# Fitting a nanobody to a helical Planktothrix protein

The starting design is a nanobody that sits across the helices of a DUF2605 domain-containing protein from an unclassified Planktothrix. Every structure here is computed, and every binding outcome is inferred from those structures rather than measured.

Target sequence: MDSNWFQRSRHLLETEEISFLTQPQQFDLLNRITQAQQKVIATKTLFHATGGQVGIEMTVLIPWHKLLTECWQVSTRFRTEQANQVKN

Starting nanobody: QVQLQESGGGLVAAGGSLRLSCAASGNTSSIVIIGWYRQAPGKERELVASIFSDGYLWYADSVKGRFTISRDNAKNTVYLAMASLKPEDTAVYYCAAAVDDDDDDDDDDDGFNDYWGQGTQVTVSS

The two are predicted to dock like this:
């Protein structure tokens, strides 16, 4: 599970105004992405140091999948709305 | 670059079942998430179900317990088994894949690299 997705989502949220999110919602999503990136780094370090402790991975992985799904939904809607904007 | 081809849409009576297929070709090893969006007339496109490359499944609340997403890696095909269909499930269903392509243009920061099928109509009659 690579953090490139979190980095791309951060970049989008840092550089674009997302019309279907309020500013607090956009900031909240950005914060959650930033925290998830930090947890990925910490989890990879711990995983390496402990020889691949599976239980720790399961506890941490579920929030990441849900957050990545949210990021995908935001990105998809953003691109769809940009395409509609060009038509008009 | 990934190509997606949907099939299996059609007309079905309420309470019926239907199975959609999405055949993926091209650089399929770069797919991170693949799944199904739907768009009903006058409504926004919404994610219905997806499967991550590591096997994690996600479902929208509106379809939990009725829809099942699955994958056949040998055929590079993803399926959406839809049961207990309701008229509100009527929509164009799109296969979509999010791709992790590290080969170029990290400077083009438009978010995710997505690929889409052409859509297949599902109509549920009451």
């Amino acid at each position: 599970m690579d953090s490139n997705w979190f980095q791309r989502s951060r970049h989008l949220l840092e550089t674009e105004e997302i019309s279907f999110l309020t500013q607090p919602q956009q900031f909240d999503l950005l914060n959650r992405i930033t925290q998830a990136q930090q947890k990925v780094i910490a989890t990879k370090t711990l995983f390496h140091a402990t020889g691949g402790q599976v239980g720790i991975e399961m506890t941490v992985l579920i929030p990441w999948h849900k957050l990545l799904t949210e990021c995908w939904q935001v990105s998809t809607r953003f691109r769809t709305e940009q395409a509609n904007q060009v038509k008009n | 670059q990934v190509q997606l081809q949907e099939s299996g849409g059609g007309l079905v009576a309420a309470g019926g079942s239907l199975r959609l297929s999405c055949a993926a070709s091209g650089n399929t090893s770069s797919i991170v998430i693949i799944g199904w969006y739907r768009q009903a007339p006058g409504k926004e496109r919404e994610l219905v179900a997806s499967i991550f490359s590591d096997g994690y499944l996600w479902y929208a609340d509106s379809v939990k317990g009725r829809f099942t997403i699955s994958r056949d890696n040998a055929k590079n095909t993803v399926y959406l088994a839809m049961a207990s269909l309701k008229p509100e499930d009527t929509a164009v269903y799109y296969c979509a894949a999010a791709v992790d392509d590290d080969d170029d243009d990290d400077d083009d920061d438009d978010g995710f690299n997505d690929y889409w099928g052409q859509g297949t109509q599902v109509t549920v009659s009451s």

Numbering runs sequentially along each chain, without an antibody scheme. All three binding loops, CDR1 to CDR3, meet the target, as does the framework. Binder residues I33, Y37, L47, A96, A98 and F112 surround target W72, while CDR2 covers target H65, L68 and T69. The aspartate-rich CDR3 also reaches target W5, R8 and R79.

Each variant mutates the incumbent, the best binder so far. Its mutations are kept only if it takes the incumbent's place.

## Around target H65 and W72

What does D54E do to a CDR2 aspartate that packs against target H65 and hydrogen-bonds to it?

Prediction: Binding is essentially unchanged. The longer glutamate keeps both interactions and reaches target M1, while binder Y56 picks up target I62. The extra contacts bring no evident advantage.

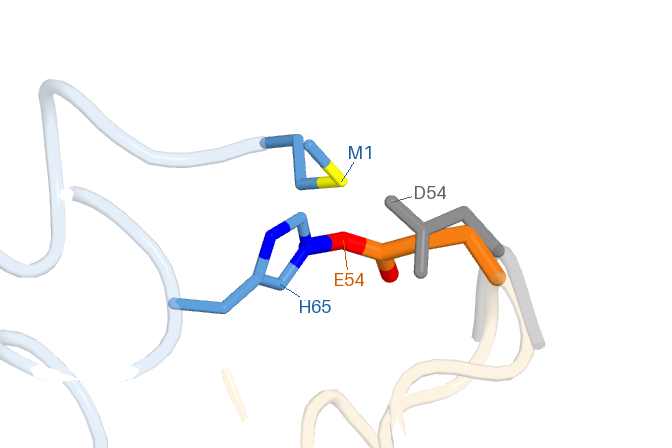
D54E beside target M1 and H65, with the old side chain gray, the new one orange and target residues blue. Only one of the repeated predictions is pictured each time, with dashes for its possible hydrogen bonds; the text counts only contacts that most of the models share.

How does A96F fare at the base of CDR3, where alanine rests against target W72?

Prediction: The variant comes out far behind, and the binder can no longer be placed with confidence. A rigid phenyl ring is probably too bulky for the space beside that tryptophan.

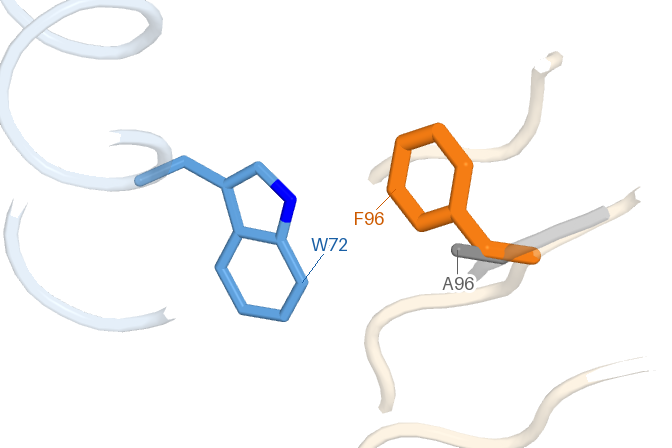
A96F next to target W72.

What happens when F52T replaces the CDR2 ring lying against target H65 and L68?

Prediction: Binding stays about level. Threonine only grazes those residues, and binder V32 and A98 lose target W5. However, binder I33, Y56 and W58 gain contacts with target T69, K66 and Q73, respectively, which may compensate.

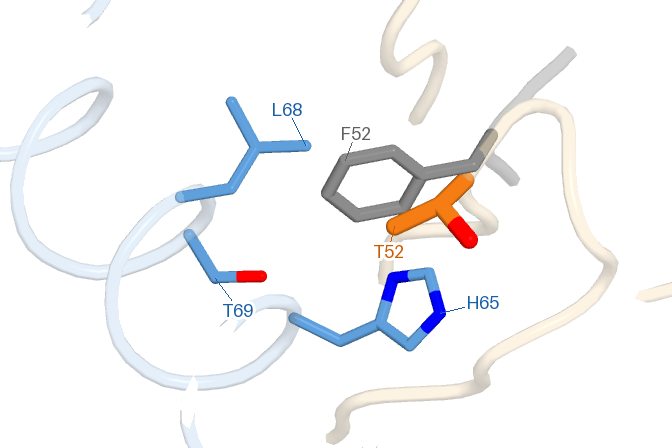
F52T with target H65, L68 and T69.

What about V32I with S53H? The CDR1 valine touches target W5, while the CDR2 serine has no consistent partner.

Prediction: Neither design has a clear edge. Isoleucine meets the same tryptophan and histidine finds no lasting contact, so the target probably sees much the same surface.

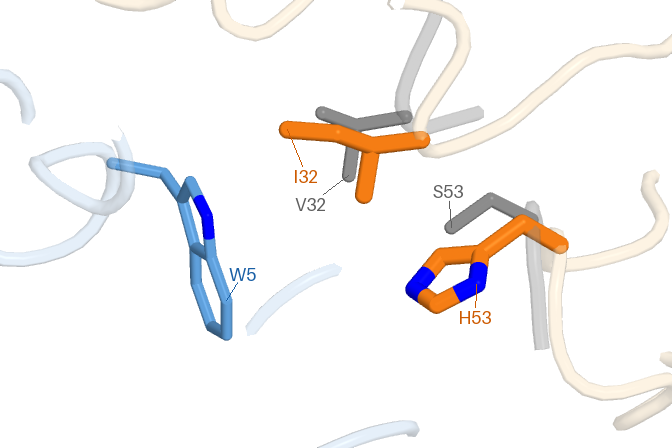
V32I and S53H, shown with target W5.

## Across the binding loops

How does G35Y combine with D110G? The CDR1 glycine sits just within reach of target W72, and the CDR3 aspartate brushes target R79.

Prediction: The pair is predicted to diminish binding sharply, leaving no reliable binding arrangement. Tyrosine may crowd the tryptophan, or the new glycine may loosen CDR3, but their effects cannot be separated.

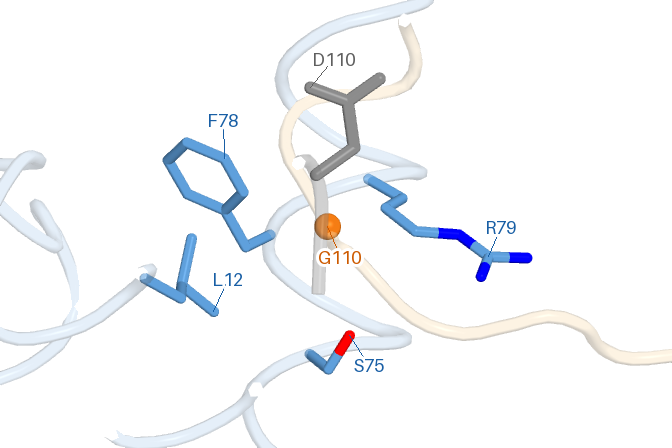
D110G with target L12, S75, F78 and R79.

What follows from S50G and D100L? The CDR2 serine skims target W72, and the CDR3 aspartate lies near another negative charge, target D2.

Prediction: Binding is much the same. Leucine removes the like-charge pairing and rests against target N4, while glycine makes no stable contact. Either both effects are small or they cancel.

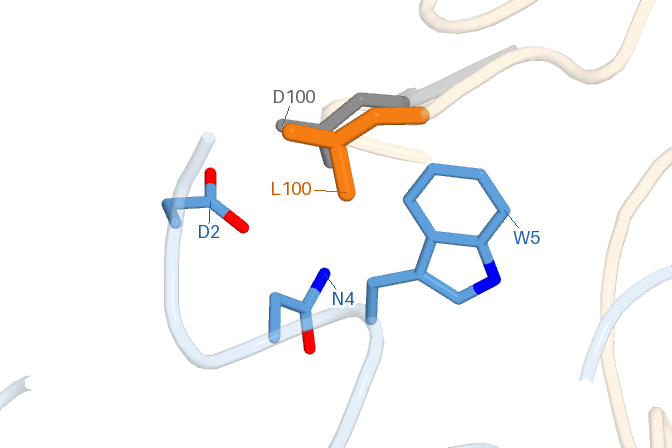
D100L near target D2, N4 and W5.

What if I33F accompanies F112T? In CDR1, I33 contacts target W72; in CDR3, F112 nestles among target W5, C71, W72 and S75, its backbone hydrogen-bonding to target S75 and R79.

Prediction: Binding is reduced. The binder's placement becomes uncertain, so new contacts cannot be read. Losing the CDR3 ring and crowding CDR1 are both plausible causes.

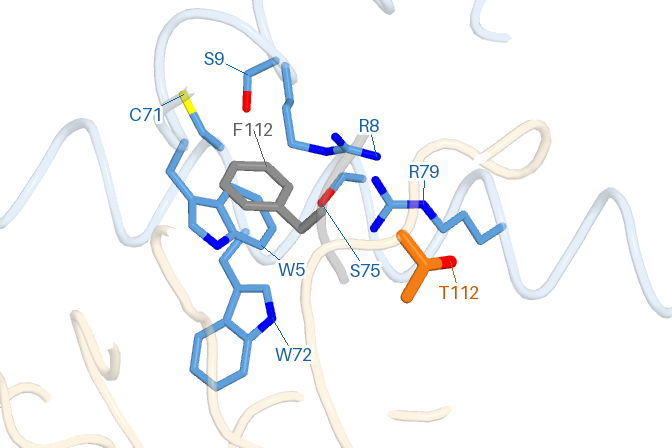
F112T amid target residues including W5, C71, W72 and S75.

Where do Y56L and A96I lead, given that the CDR2 tyrosine leans on target H65 and the alanine on target W72?

Prediction: The variant roughly ties with the incumbent. Leucine touches target L61 and H65, and isoleucine contacts target W72, which binder Y37 loses. Position 96 apparently accepts some extra aliphatic bulk, although phenylalanine seems to be too much.

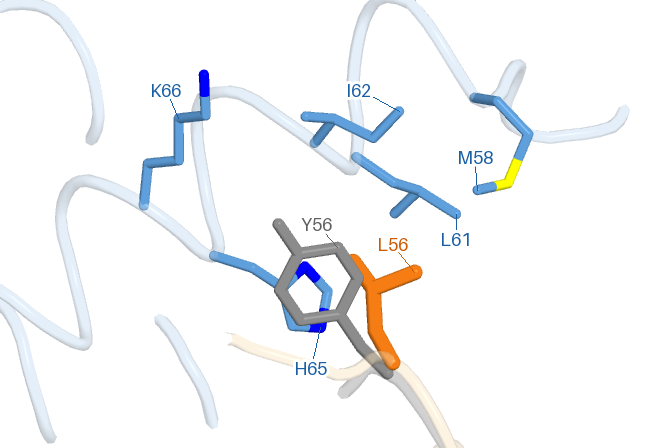
Y56L with nearby target residues including L61 and H65.

And Y56R with D102E? Here the tyrosine on target H65 changes along with a CDR3 aspartate that hardly reaches target R8.

Prediction: These mutations are predicted to weaken binding, and no dependable pose emerges. Arginine might be uncomfortable near the positive charge of target K66, but there are no contacts to confirm that.

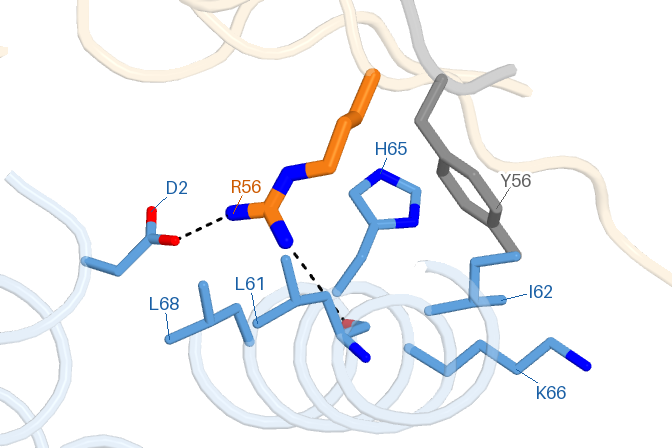
Y56R with target residues including I62, H65 and K66.

## CDR3 and the target's N-terminal helix

What comes of V32G with D109Y? The valine packs against target W5, and the CDR3 aspartate lightly touches target H11.

Prediction: Binding is improved, and this variant becomes the incumbent. The new residues make only faint contact, glycine with target W5 and tyrosine with target R8. The gains lie elsewhere: binder D100 packs against target W5, the backbone of binder V99 hydrogen-bonds to that tryptophan, and binder G111 forms a backbone-to-backbone hydrogen bond with target R8. Together the mutations may let CDR3 settle closer to the helix.

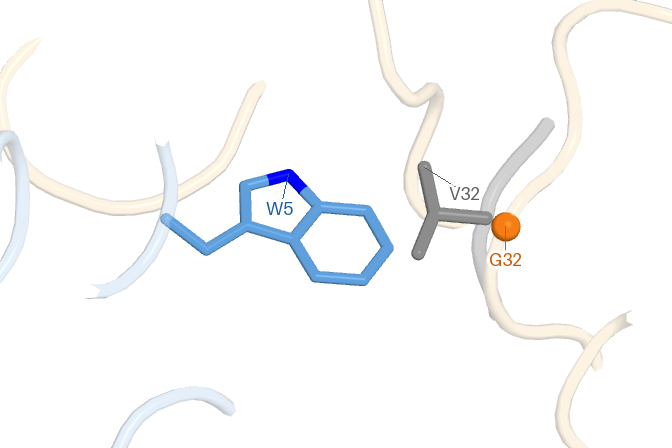
V32G beside target W5.

How do V99L and F112M play out in CDR3? The valine's backbone bonds to target W5. The phenylalanine contacts target W5, C71 and W72, with backbone hydrogen bonds to target S75 and R79.

Prediction: The variant comes out behind. Leucine preserves its backbone bond, but methionine merely brushes target R79. Binder F52 gains target M1, while binder D110 and G111 lose their hydrogen bonds to target H11 and R8. The aromatic ring may help seat this whole stretch, though V99L could contribute to the loss.

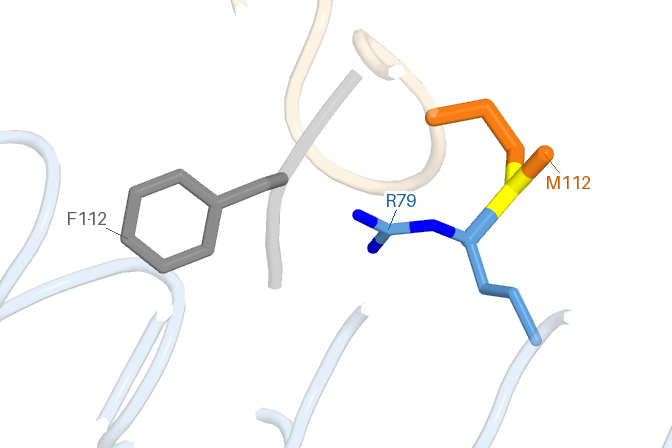
F112M with target R79, the old binder overlaid on the new pose.

What is the effect of D110Y with D114T? Binder D110 touches target L12, hydrogen-bonds to target H11 and, through its backbone, R79, and sits near the like-charged target E16. Binder D114 hydrogen-bonds to target W72 and T76 and forms a salt bridge with target R79.

Prediction: The pair is predicted to boost binding, and both mutations are carried forward. Tyrosine retains the backbone bond, lies along target H11, L12 and E16, and hydrogen-bonds to target T15 and E16. Threonine gives up target T76 and R79 but both bonds to and packs against target W72. Trading charge repulsion for packing and hydrogen bonds is a plausible explanation, although neither mutation is tested alone.

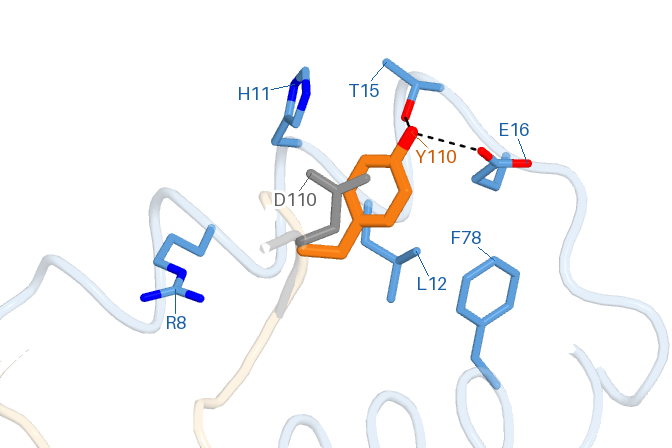
D110Y alongside target residues including H11, L12, T15 and E16.

What happens with D54E and Y109E together? The aspartate now touches target M1 and H65, hydrogen-bonding to the latter, while the tyrosine only skirts target R8 and H11.

Prediction: This variant comes out ahead and takes over as incumbent. Binder E109 forms a salt bridge with target R8, although E54 retains only glancing contacts and binder V99 loses its bond to target W5. Since D54E alone is neutral in the starting design, the new charge pair is the likelier cause, with the caveat that the surrounding design has changed.

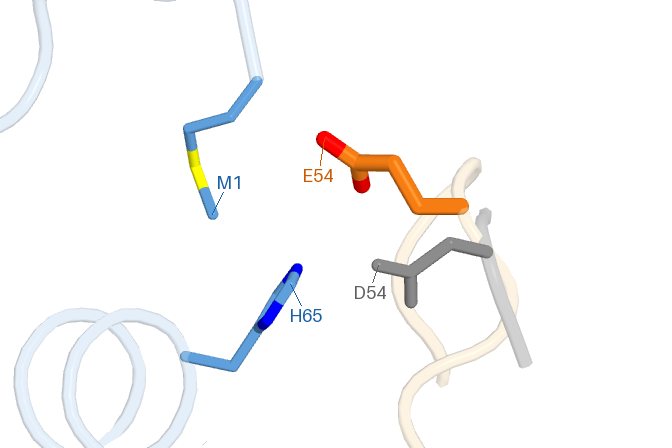
D54E with target M1 and H65.

Does D108N matter, taking the charge off a CDR3 residue at the fringe of target H11?

Prediction: Binding holds about steady, so the incumbent keeps its aspartate. Asparagine is just as marginal a neighbor to the histidine, and binder D100 loses contact with target S3. This charge seems to matter little in the current arrangement.

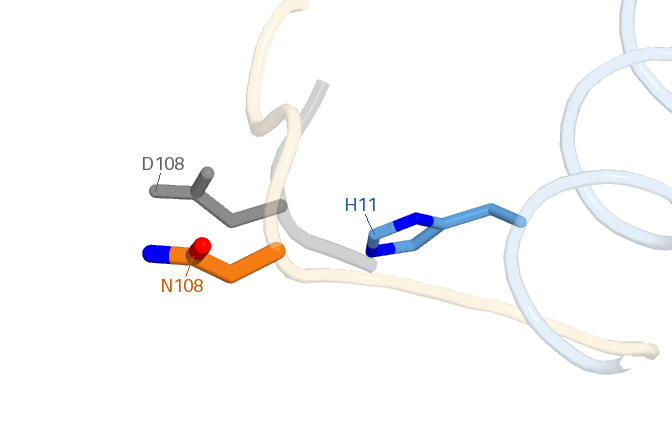
D108N near target H11.

## The CDR2 face and the aromatic center

What does Y56T do on its own, replacing the tyrosine that rests on target H65?

Prediction: It is predicted to strengthen binding and is kept. Threonine still packs against the histidine and now hydrogen-bonds to it. Binder E44 and E54 gain packing against target R77 and H65, respectively, and the backbone of binder D108 bonds to target R8. A hydroxyl on a short side chain may suit this spot in a way that tyrosine, leucine and arginine do not.

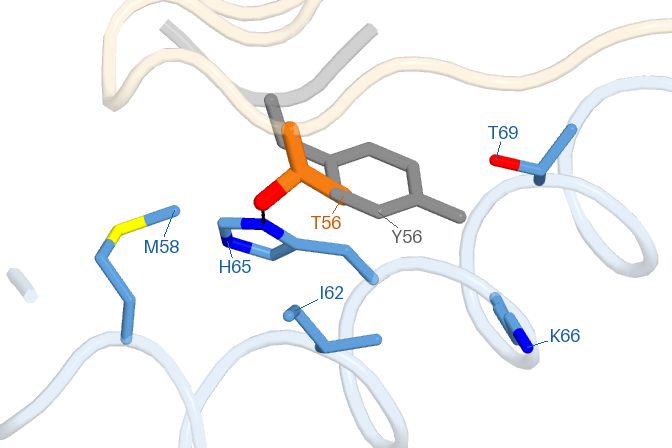
Y56T among target M58, I62, H65, K66 and T69.

How do two CDR2 histidines, S50H and F52H, fare? The serine scarcely meets target T69 and W72, while the phenylalanine covers target H65 and L68.

Prediction: Binding is reduced, despite new hydrogen bonds. Binder H50 bonds to target T69 and packs against it and W72; binder H52 bonds to target D2 and H65; binder E54 also bonds to that histidine. However, position 52 loses target L68, binder E44 stops packing against target R77, and binder D108 loses its backbone bond to target R8 and salt bridge with target R79. The local polar gains may come at the cost of the wider fit.

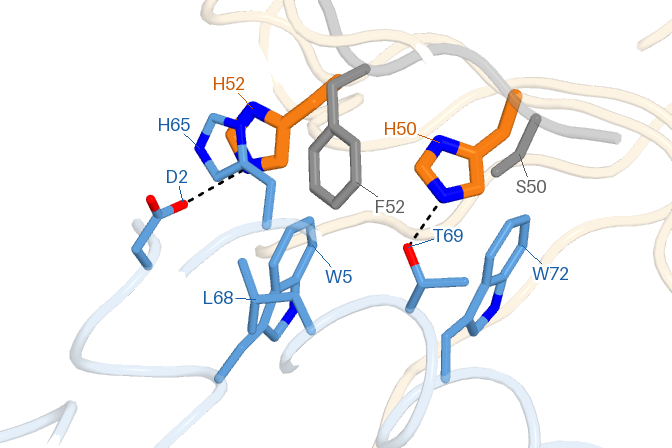
S50H and F52H with target D2, W5, H65, L68, T69 and W72.

What about D100Y with F112T? The aspartate grazes target N4 and W5. The phenylalanine sits against target W5, C71, W72 and S75, with a backbone bond to that serine.

Prediction: The variant falls far behind. Tyrosine contacts target M1 and W5. Threonine touches both target tryptophans, hydrogen-bonds to W5 and makes backbone bonds to target S75 and R79. Yet packing against target C71 and S75 disappears, and binder Y110 loses target F78. Threonine probably underfills the ring's space, though D100Y may share responsibility.

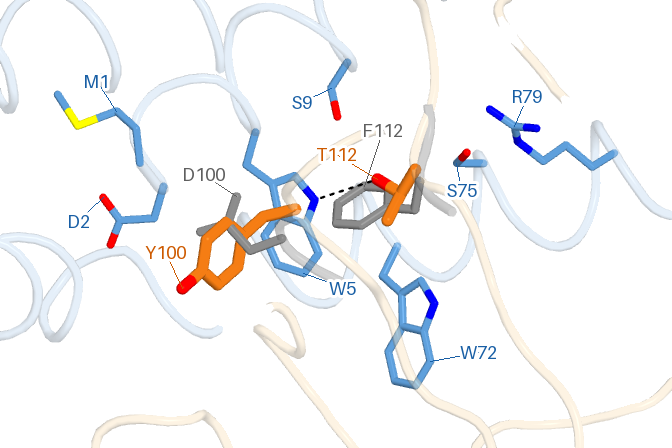
D100Y and F112T with target residues including M1, W5, W72 and S75.

## What this target wants from a binder

The best design is the incumbent established by Y56T, and its predicted binding is far better than the starting design's. Altogether it carries V32G, D54E, Y56T, D109E, D110Y and D114T.

Final nanobody: QVQLQESGGGLVAAGGSLRLSCAASGNTSSIGIIGWYRQAPGKERELVASIFSEGTLWYADSVKGRFTISRDNAKNTVYLAMASLKPEDTAVYYCAAAVDDDDDDDDDEYGFNTYWGQGTQVTVSS

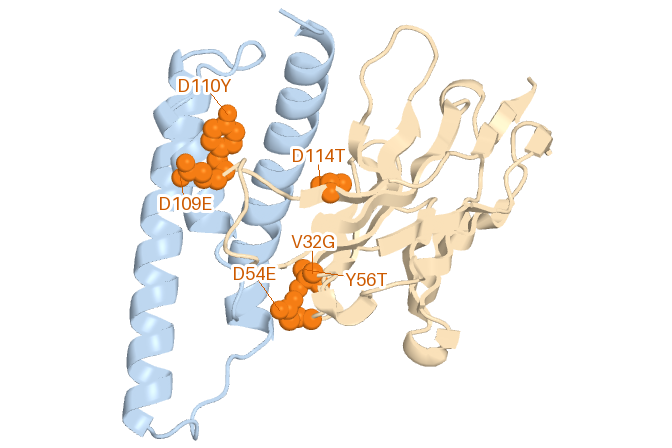
The final complex, with the target pale blue, the binder pale orange and side chains that differ from the start as orange spheres.

In this confidently modelled interface, target W72 is enclosed by binder I33, Y37, L47, A96, A98, F112 and T114. The predictions favor a small or aliphatic residue at binder position 96 and phenylalanine at 112, spanning target W5 and W72. Every variant replacing F112 comes out behind, although each carries a second mutation.

Around that center, they favor threonine at binder position 56 to bond with target H65, the only gain isolated to a single mutation. They also favor tyrosine at 110, facing target H11, L12 and E16, paired with threonine at 114. Glycine at 32 and glutamate at 109 each arrive in a favorable pair, but the latter's salt bridge is not among the final contacts, so its role is less certain.

The predictions argue against phenylalanine at 96 and histidines at both 50 and 52, and suggest caution with tyrosine at 35 or arginine at 56, each tried only in a pair. Overall, they favor adding polar contacts at the rim while preserving the packing around the target's tryptophans.